# Antibody mutations at a mixed-charge site on a FeoB-type G domain

A surface that interleaves acidic, basic and nonpolar side chains poses a chemical problem: a binder must cover the nonpolar groups without burying a charge that has no partner. The target here, a FeoB-type G domain-containing protein from unclassified Candidatus Altiarchaeales, presents such a surface to an antibody Fv. All structures are predicted, and all outcomes are computed from their interfaces rather than measured.

Target sequence: MRCKMFKILLMGNPNVGKSVVFSRLTGANVVVSNYPGTTVDYTKGYMKIGGEEAEVIDVPGTFSLEPKDVAEEIALRMLKEEKPDVVIDVIDATKLERGLYLAFEIMERFNYPLIIDLNMWDMAVSKGIEIDLKKLREILGIPVIPTVAISGEGIKELTDMEKIKKVIMAKEKRPMHEHLGEILRRIDEEVVKNA

Starting Fv: VH: EVQLVQSGAEVKKPGESLKISCKGSGYTFTNAYIGWVRQMPGKGLEWMGIINPPTSSTRYSPSFQGQVTISADKSISTAYLQWSSLKASDTAMYYCARYGSGGSTRDGLDYWGQGTLVTVSS VL: QSVLTQPPSVSGAPGQRVTISCTGSSSNMGDDDDVHWYQQLPGTAPKLLIYGNNKRPSGVPDRFSGSKSGTSASLAITGLQSEDEADYYCQSEDSSLRAAVFGGGTKLTVL

Here is the predicted structure of the unmutated complex.
């Protein structure tokens, strides 16, 4: 552990419920400002993990790390400059494959520990989308936590100190040795069951 | 344009209390950690501790834990270092310094105050 | 005893190259640990000279450079000038102490 506070980057595609996840993690303890040298707003918040303070940064939503606008450019800059202790990537459970593209780009370019928050879990269930979480975790080699951010279901598990320690202490377990296309095919065949 | 301005030199007797200040300007005070560093006469730099101004969360070097209190008042962009009972061995120069955040100097102390000389003698 | 070990002094003639070493351990100078260097001119506050092992802040001349290999870091000063006479400190973070740590400092004398 460093002398600075534990730092979490909260990332994801636009419109995946990331701001609600952020609010559930940090509550009212937030600071809103512009990222240095820009007019793009970002939010920092604070929470307790294992009795110690952690900083949570709500990164602007992006579809890829090859950004097409200023907000996406800032997301990439934050990954480079903030040097987080862990990244939480928020994915809409009804659009799993779309969300995974960003997760793989983060894993390919950076060695930060990664946790997937599979949000809108209630909506996936209601649409008859079945996701085999055990197989998904096995294929990805990283934690995957289903959440319903609007109700708070699953939020506590995102910041489980045991799980975070395991991810931090693990050697690189990313599927960098498999092509993204092969991984997505396995997910389509083994993990996701059509309704 | 980033500046850290510290309070003036202090001459104190053993057993007296003291609170010295460090006012930041030219940046958003709540976006960066503030560290405190001691330099005893003729000696090197010693890291004392760090504060996160928006939450007042602190961490101390083991050598200083329980010896000093680091605090901040974010409404006036000011960090503090205080002693409840000074000792002659507290005679030193005390610096505040800003941690770089979100930039290329991350985890480095990129701007320093001018220092506050504290002299404790009977 | 400082956690990071620096030589107490080094010297060089104007125009020469000098190096200052900084030796740590896996808990403070491993592959993922950054080392920073500070210059303290006589009677002044320290100034950030090198950050992130080898990067220079704006305004620091390129004759100052840093490197890190294994659990050791080095500050190099080329084209030595009389104005370089100062104390130099390395700094990292130690995971065991959960604290930042400085080297003991090195006095550079320009002959």
């Amino acid at each position: 552990m460093r002398c600075k506070m534990f730092k979490i980057l909260l990332m994801g595609n636009p419109n995946v419920g990331k701001s609600v996840v952020f609010s559930r993690l940090t509550g009212a303890n937030v600071v809103v400002s512009n990222y240095p040298g820009t007019t793009v707003d970002y939010t920092k918040g604070y929470m307790k993990i294992g009795g110690e303070e952690a900083e949570v940064i709500d990164v602007p939503g992006t579809f890829s790390l090859e950004p097409k606008d200023v907000a996406e450019e800032i997301a990439l800059r934050m990954l480079k400059e903030e040097k987080p202790d862990v990244v939480i990537d928020v994915i809409d459970a009804t659009k799993l494959e779309r969300g995974l593209y960003l997760a793989f780009e983060i894993m390919e370019r950076f060695n930060y520990p990664l946790i997937i928050d599979l949000n809108m879990w209630d909506m996936a269930v209601s649409k008859g989308i079945e996701i085999d979480l055990k197989k998904l975790r096995e294929i990805l080699g990283i934690p995957v936590i289903p959440t319903v951010a609007i109700s708070g279901e699953g939020i506590k598990e995102l910041t489980d100190m045991e799980k975070i320690k395991k991810v931090i202490m693990a050697k690189e377990k990313r599927p960098m040795h498999e092509h993204l296309g092969e991984i997505l095919r396995r997910i389509d065949e083994e993990v996701v069951k059509n309704a | 344009e980033v500046q850290l301005v510290q309070s003036g030199a202090e001459v104190k007797k053993p057993g007296e209390s003291l609170k010295i200040s460090c006012k930041g300007s030219g940046y958003t005070f709540t976006n960066a950690y503030i560290g405190w560093v001691r330099q005893m006469p003729g000696k090197g730099l010693e890291w004392m501790g760090i504060i996160n101004p928006p939450t007042s969360s602190t961490r101390y070097s083991p050598s200083f834990q329980g010896q000093v209190t680091i605090s901040a008042d974010k409404s006036i962009s000011t960090a503090y270092l205080q002693w409840s009972s000074l000792k002659a061995s507290d005679t030193a120069m005390y610096y505040c310094a800003r941690y770089g955040s979100g930039g290329s100097t991350r985890d480095g102390l990129d701007y320093w105050g001018q220092g506050t000389l504290v002299t404790v003698s009977s | 005893q400082s956690v990071l070990t620096q030589p107490p002094s080094v010297s060089g003639a104007p125009g020469q190259r000098v190096t200052i070493s900084c030796t740590g351990s896996s808990s403070n100078m491993g592959d993922d640990d950054d080392v920073h260097w500070y210059q303290q001119l006589p009677g002044t506050a320290p100034k950030l000279l090198i950050y992130g092992n080898n990067k220079r802040p704006s305004g620091v001349p390129d004759r100052f450079s840093g490197s890190k290999s294994g659990t050791s870091a080095s500050l190099a000063i080329t084209g030595l000038q009389s104005e370089d006479e100062a104390d130099y400190y390395c700094q990292s973070e130690d995971s065991s102490l959960r604290a930042a740590v400085f080297g003991g400092g090195t006095k550079l004398t320009v002959l």

Numbering is sequential along each chain and follows no antibody scheme. Each mutant is compared with its parent, the best design so far.

## CDR-H1, CDR-H3 and the light-chain loops

The first mutant combines heavy-chain p.Tyr33Phe in CDR-H1 with light-chain p.Arg98Tyr in CDR-L3. The original tyrosine rests against target Lys4 and Met5, and the arginine forms a salt bridge with target Glu52. The mutant ranks worse. It cannot be placed reliably on the target, so the effects of the lost hydroxyl and the lost charge remain unresolved.

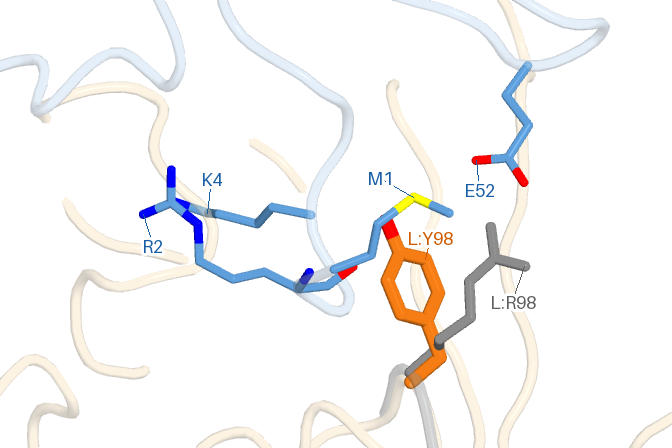
Light-chain p.Arg98Tyr is overlaid on the parent pose, with the old side chain gray, the new one orange, and target Met1, Arg2, Lys4 and Glu52 blue. In every panel, a dashed line is a polar contact in that particular model; the discussion ignores those that don't recur across predictions.

Heavy-chain p.Gly103Tyr enlarges a CDR-H3 residue that has no consistent target contact. This mutant ranks lower. Its binding mode is uncertain, and the contacts offer no explanation.

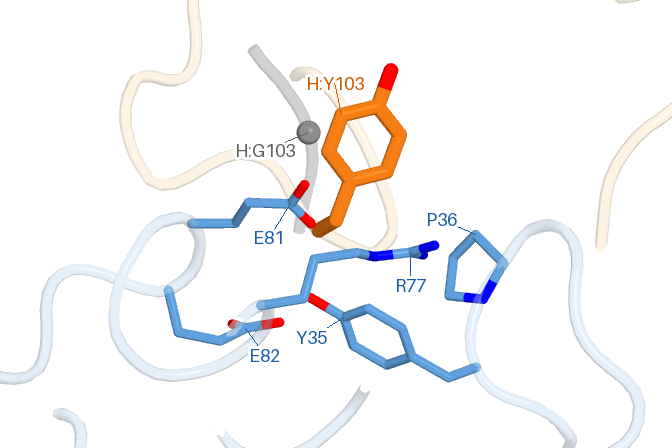
Heavy-chain p.Gly103Tyr is overlaid on the parent pose near target Tyr35, Pro36 and Glu81.

Light-chain p.His36Glu alters a CDR-L1 residue with no regular partner, while light-chain p.Ser95Asn alters a CDR-L3 residue that grazes target Met1. The pair ranks better and is carried forward. The asparagine lies against target Arg2, the glutamate makes no stable contact, and heavy-chain Arg106 is no longer close to target Arg2. Reduced charge repulsion may contribute, but neither mutation is tested alone.

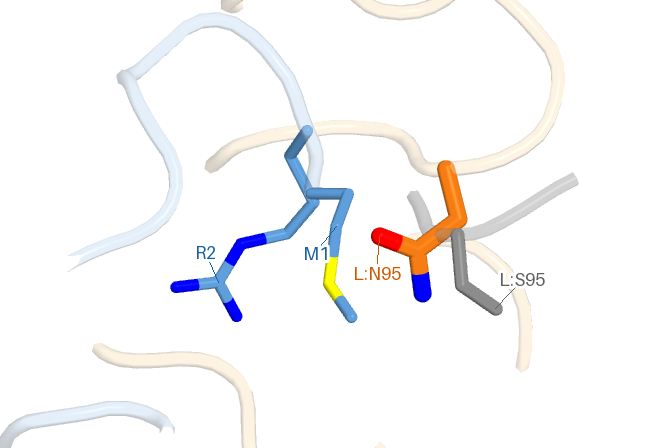
Light-chain p.Ser95Asn is shown beside target Met1 and Arg2.

## CDR-H2 and the surrounding loops

Heavy-chain p.Arg59Leu in CDR-H2 accompanies heavy-chain p.Gly102Ser in CDR-H3. On the target, the arginine pairs with Glu52, contacts Cys3 and hydrogen-bonds to the Arg2 backbone; the glycine brushes Tyr35, Glu81 and Glu82. The result ranks far worse, with no dependable pose. Leucine cannot reproduce the arginine's polar bonds, although lost glycine flexibility could also matter.

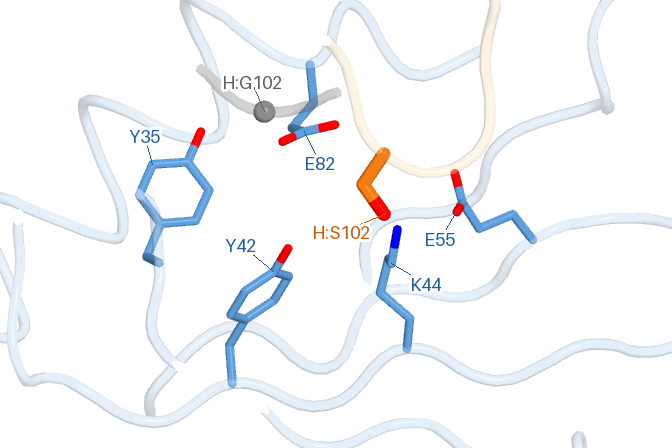
Heavy-chain p.Gly102Ser is overlaid on the parent pose near target Tyr35, Lys44 and Glu82.

The next mutant carries heavy-chain p.Ile50Leu and p.Thr55Ser in CDR-H2, with light-chain p.Asp32Tyr in CDR-L1 and p.Glu93Asp in CDR-L3. The isoleucine skims target Cys3, which the glutamate also contacts. The threonine meets target Tyr46 and hydrogen-bonds to target Glu53, while the original aspartate engages target Lys171 and the target Arg2 backbone. This combination ranks far lower. Its placement is unresolved, and although three mutations are conservative, none can be singled out or cleared.

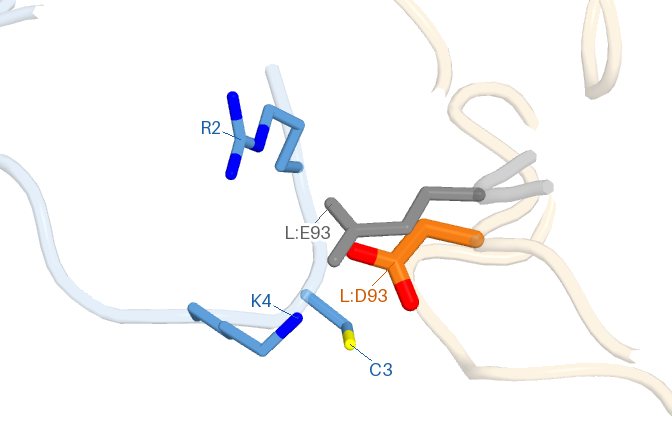
Light-chain p.Glu93Asp appears with target Arg2, Cys3 and Lys4.

Heavy-chain p.Pro54Leu replaces a CDR-H2 proline lying against target Val31 and Tyr46. The mutant ranks higher and becomes the parent. Leucine contacts target Asn29 and Tyr46, and heavy-chain Tyr33, Asn52 and Thr55 gain packing nearby. A closer overall fit probably outweighs the losses, which include a backbone hydrogen bond from heavy-chain Asn31 to target Lys44.

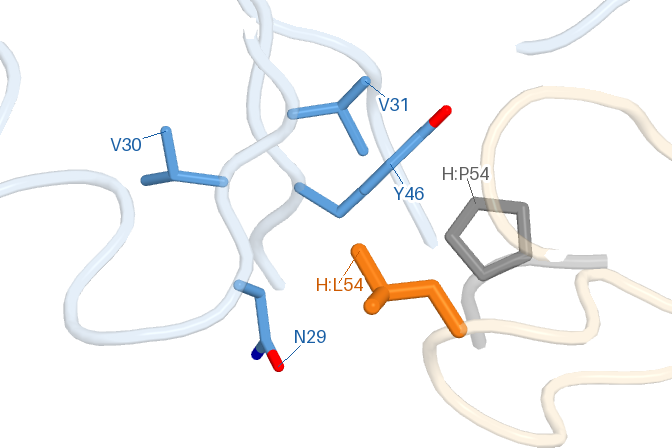
Heavy-chain p.Pro54Leu is shown with target Asn29, Val30, Val31 and Tyr46.

In the same loop, heavy-chain p.Asn52Val replaces an amide that touches target Tyr46 and hydrogen-bonds to target Glu53. It ranks far worse, and no reliable complex emerges. Valine's branched side chain cannot donate a hydrogen bond, so the amide's polarity or shape is probably needed beside this carboxylate.

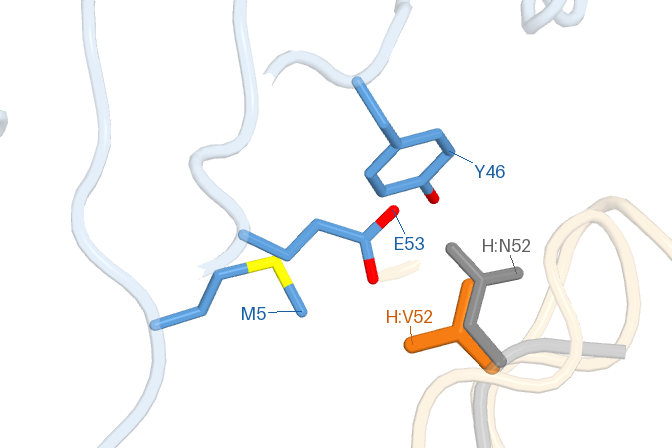
Heavy-chain p.Asn52Val is shown with target Met5, Tyr46 and Glu53.

Heavy-chain p.Asn31Thr changes a CDR-H1 contact with target Val31, and light-chain p.Arg98Asn changes a salt-bridge partner of target Glu52. Together they rank lower. Threonine keeps its predecessor's contact, whereas the new asparagine only grazes target Arg2 and Cys3. Giving up the salt bridge with little packing in return is a plausible cause, though not an isolated one.

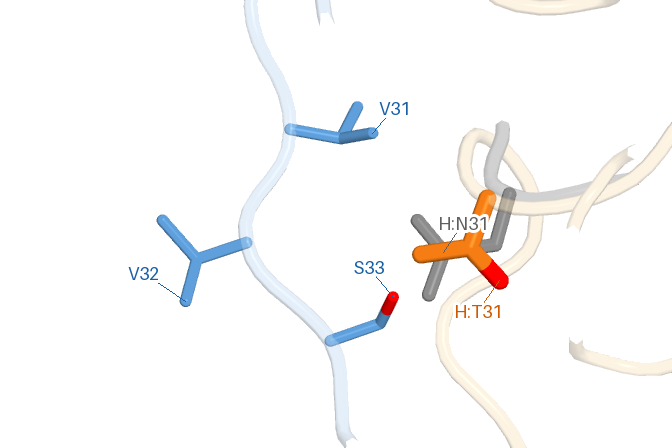
Heavy-chain p.Asn31Thr appears beside target Val31, Val32 and Ser33.

Heavy-chain p.Thr55Val is paired with heavy-chain p.Thr105Ser. The first threonine contacts target Asn29 and Tyr46 and hydrogen-bonds to target Glu53; the second, in CDR-H3, lightly touches target Lys7, Glu81 and Glu82. The mutant ranks far lower and has no well-defined pose. Valine preserves threonine's shape but lacks its hydroxyl, making the bond to target Glu53 a suspect.

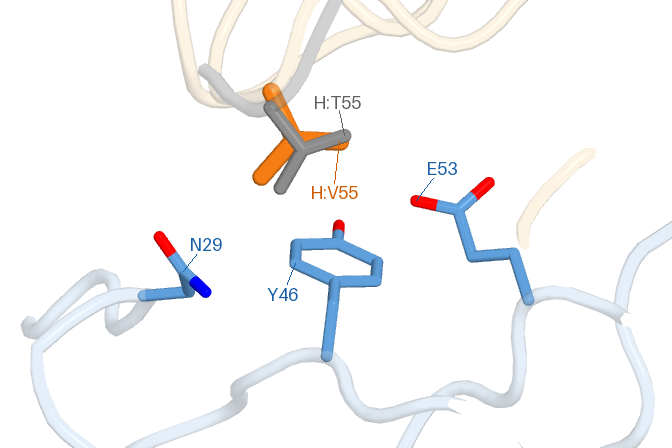
Heavy-chain p.Thr55Val is shown with target Asn29, Tyr46 and Glu53.

## CDR-H3 and CDR-L3

Heavy-chain p.Gly103Tyr recurs in the current parent, where the glycine backbone hydrogen-bonds to target Tyr42. The ranking is essentially unchanged. Tyrosine lies against target Tyr35, Pro36 and Tyr42, but the hydrogen bond disappears, so gain and loss may cancel. The contrast with its earlier outcome suggests that the effect depends on the surrounding sequence.

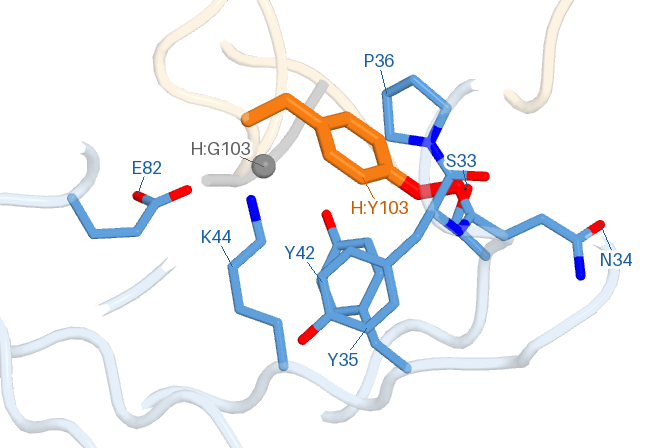
Heavy-chain p.Gly103Tyr appears with target Tyr35, Pro36 and Tyr42.

Heavy-chain p.Tyr99Leu, p.Gly100Tyr and p.Gly103Tyr, all in CDR-H3, are then combined with light-chain p.Asn95Asp. In the parent heavy chain, Tyr99 grazes target Cys3, Gly100 lacks a regular partner, and Gly103 bonds to target Tyr42. Light-chain Asn95 brushes target Met1. This mutant ranks better, and all four mutations are retained.

Heavy-chain Leu99 now contacts target Met1, and heavy-chain Tyr100 just reaches target Ser33. Heavy-chain Tyr103 meets target Tyr35 and Pro36 and hydrogen-bonds to target Glu81, while light-chain Asp95 forms a salt bridge with target Lys4. Both nonpolar packing and charge pairing may help, but their contributions cannot be separated.

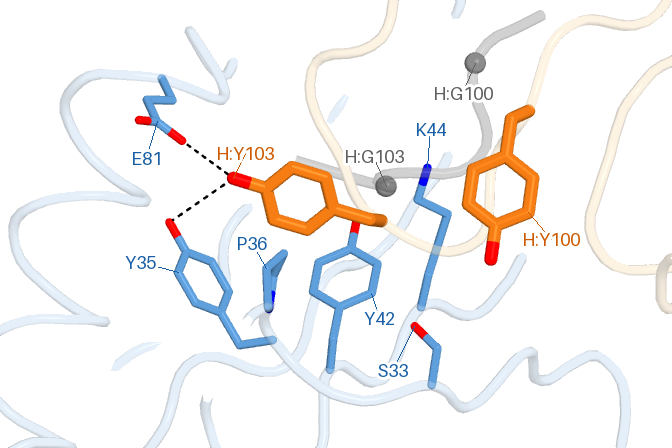
Heavy-chain p.Gly103Tyr and p.Gly100Tyr are shown with target Ser33, Tyr35, Pro36 and Glu81.

Heavy-chain p.Leu109Glu replaces a CDR-H3 residue in marginal contact with target Met1, and light-chain p.Arg98Phe replaces the arginine paired with target Glu52. The mutant ranks higher and is the new parent. The pose shifts: phenylalanine lies against target Lys4, Met5 and Phe6, heavy-chain Val37 and light-chain Glu36 reach target Met1, and heavy-chain Tyr103 loses its bond to target Glu81. Heavy-chain Glu109 has no consistent contact.

Aromatic packing may compensate for the lost salt bridge. However, the mutant with tyrosine here ranks worse, with a different parent and companion mutation, so a ring alone does not ensure a gain.

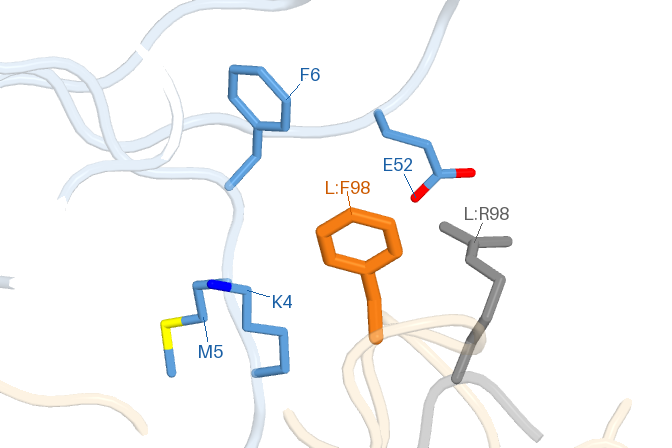
Light-chain p.Arg98Phe is shown with target Lys4, Met5, Phe6 and Glu52.

Heavy-chain p.Gly102Arg comes with light-chain p.Glu93Leu. The glycine skims target Lys7 and Glu82; the glutamate contacts target Arg2, Cys3 and Lys4 and forms a salt bridge with that arginine. The pair ranks worse. Leucine keeps the packing but loses the charge pair, and heavy-chain Arg59 loses its bridge to target Glu52. The new arginine bonds to the target Lys83 backbone but sits near target Lys4. Poorer charge matching is a likely explanation.

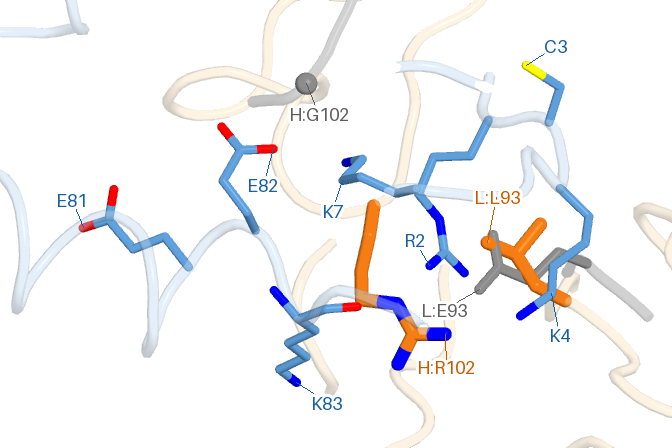
Light-chain p.Glu93Leu and heavy-chain p.Gly102Arg appear with target Arg2, Cys3, Lys4 and Lys83.

Heavy-chain p.Thr105Ser, now alone, trims a residue with no persistent target contact in this parent. It ranks about level and is not retained. Serine likewise finds no partner. This points to heavy-chain p.Thr55Val as the costly member of the earlier pair, although the parents differ.

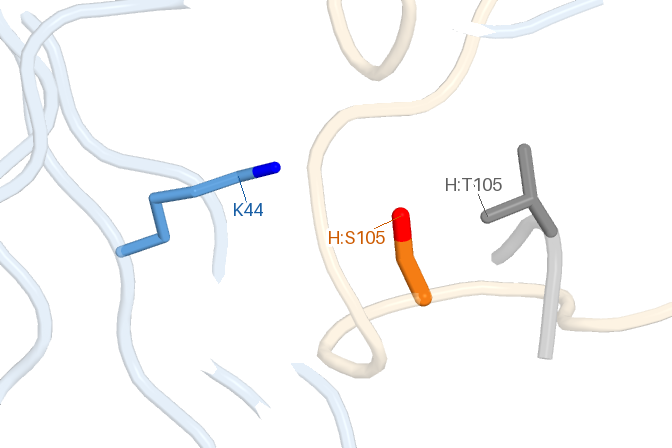
Heavy-chain p.Thr105Ser is shown near target Lys44, with the parent overlaid on the mutant pose.

## The whole interface

The best design ranks far better than the start and has a confidently predicted interface. It carries heavy-chain p.Pro54Leu, p.Tyr99Leu, p.Gly100Tyr, p.Gly103Tyr and p.Leu109Glu, with light-chain p.His36Glu, p.Ser95Asp and p.Arg98Phe.

Final Fv: VH: EVQLVQSGAEVKKPGESLKISCKGSGYTFTNAYIGWVRQMPGKGLEWMGIINPLTSSTRYSPSFQGQVTISADKSISTAYLQWSSLKASDTAMYYCARLYSGYSTRDGEDYWGQGTLVTVSS VL: QSVLTQPPSVSGAPGQRVTISCTGSSSNMGDDDDVEWYQQLPGTAPKLLIYGNNKRPSGVPDRFSGSKSGTSASLAITGLQSEDEADYYCQSEDDSLFAAVFGGGTKLTVL

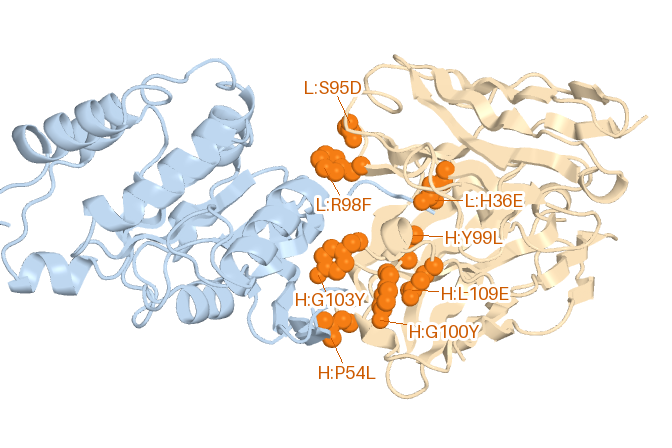
The final complex shows the target in pale blue, the binder in pale orange, and side chains that differ from the start as orange spheres.

Around target Tyr46 and Glu53, the predictions favor small hydrogen-bond donors at heavy-chain Asn52 and Thr55, flanked by nonpolar heavy-chain Leu54 and aromatic heavy-chain Tyr33. Along the target's N-terminal segment, they favor nonpolar cover, with heavy-chain Trp47, Ile50 and Leu99 around target Met1, Cys3 and Met5, and light-chain Phe98 against target Lys4 through Phe6. Complementary charges complete the site: light-chain Glu93 pairs with target Arg2, heavy-chain Arg59 with target Glu52, and light-chain Asp34 with target Lys83.

Among these preferences, only those at heavy-chain positions 52 and 54 rest on single mutations; the others are inferred from combinations or modelled contacts. The predictions disfavor nonpolar replacements for the donors to target Glu53, salt bridges surrendered without new packing, and added positive charge near target Lys4.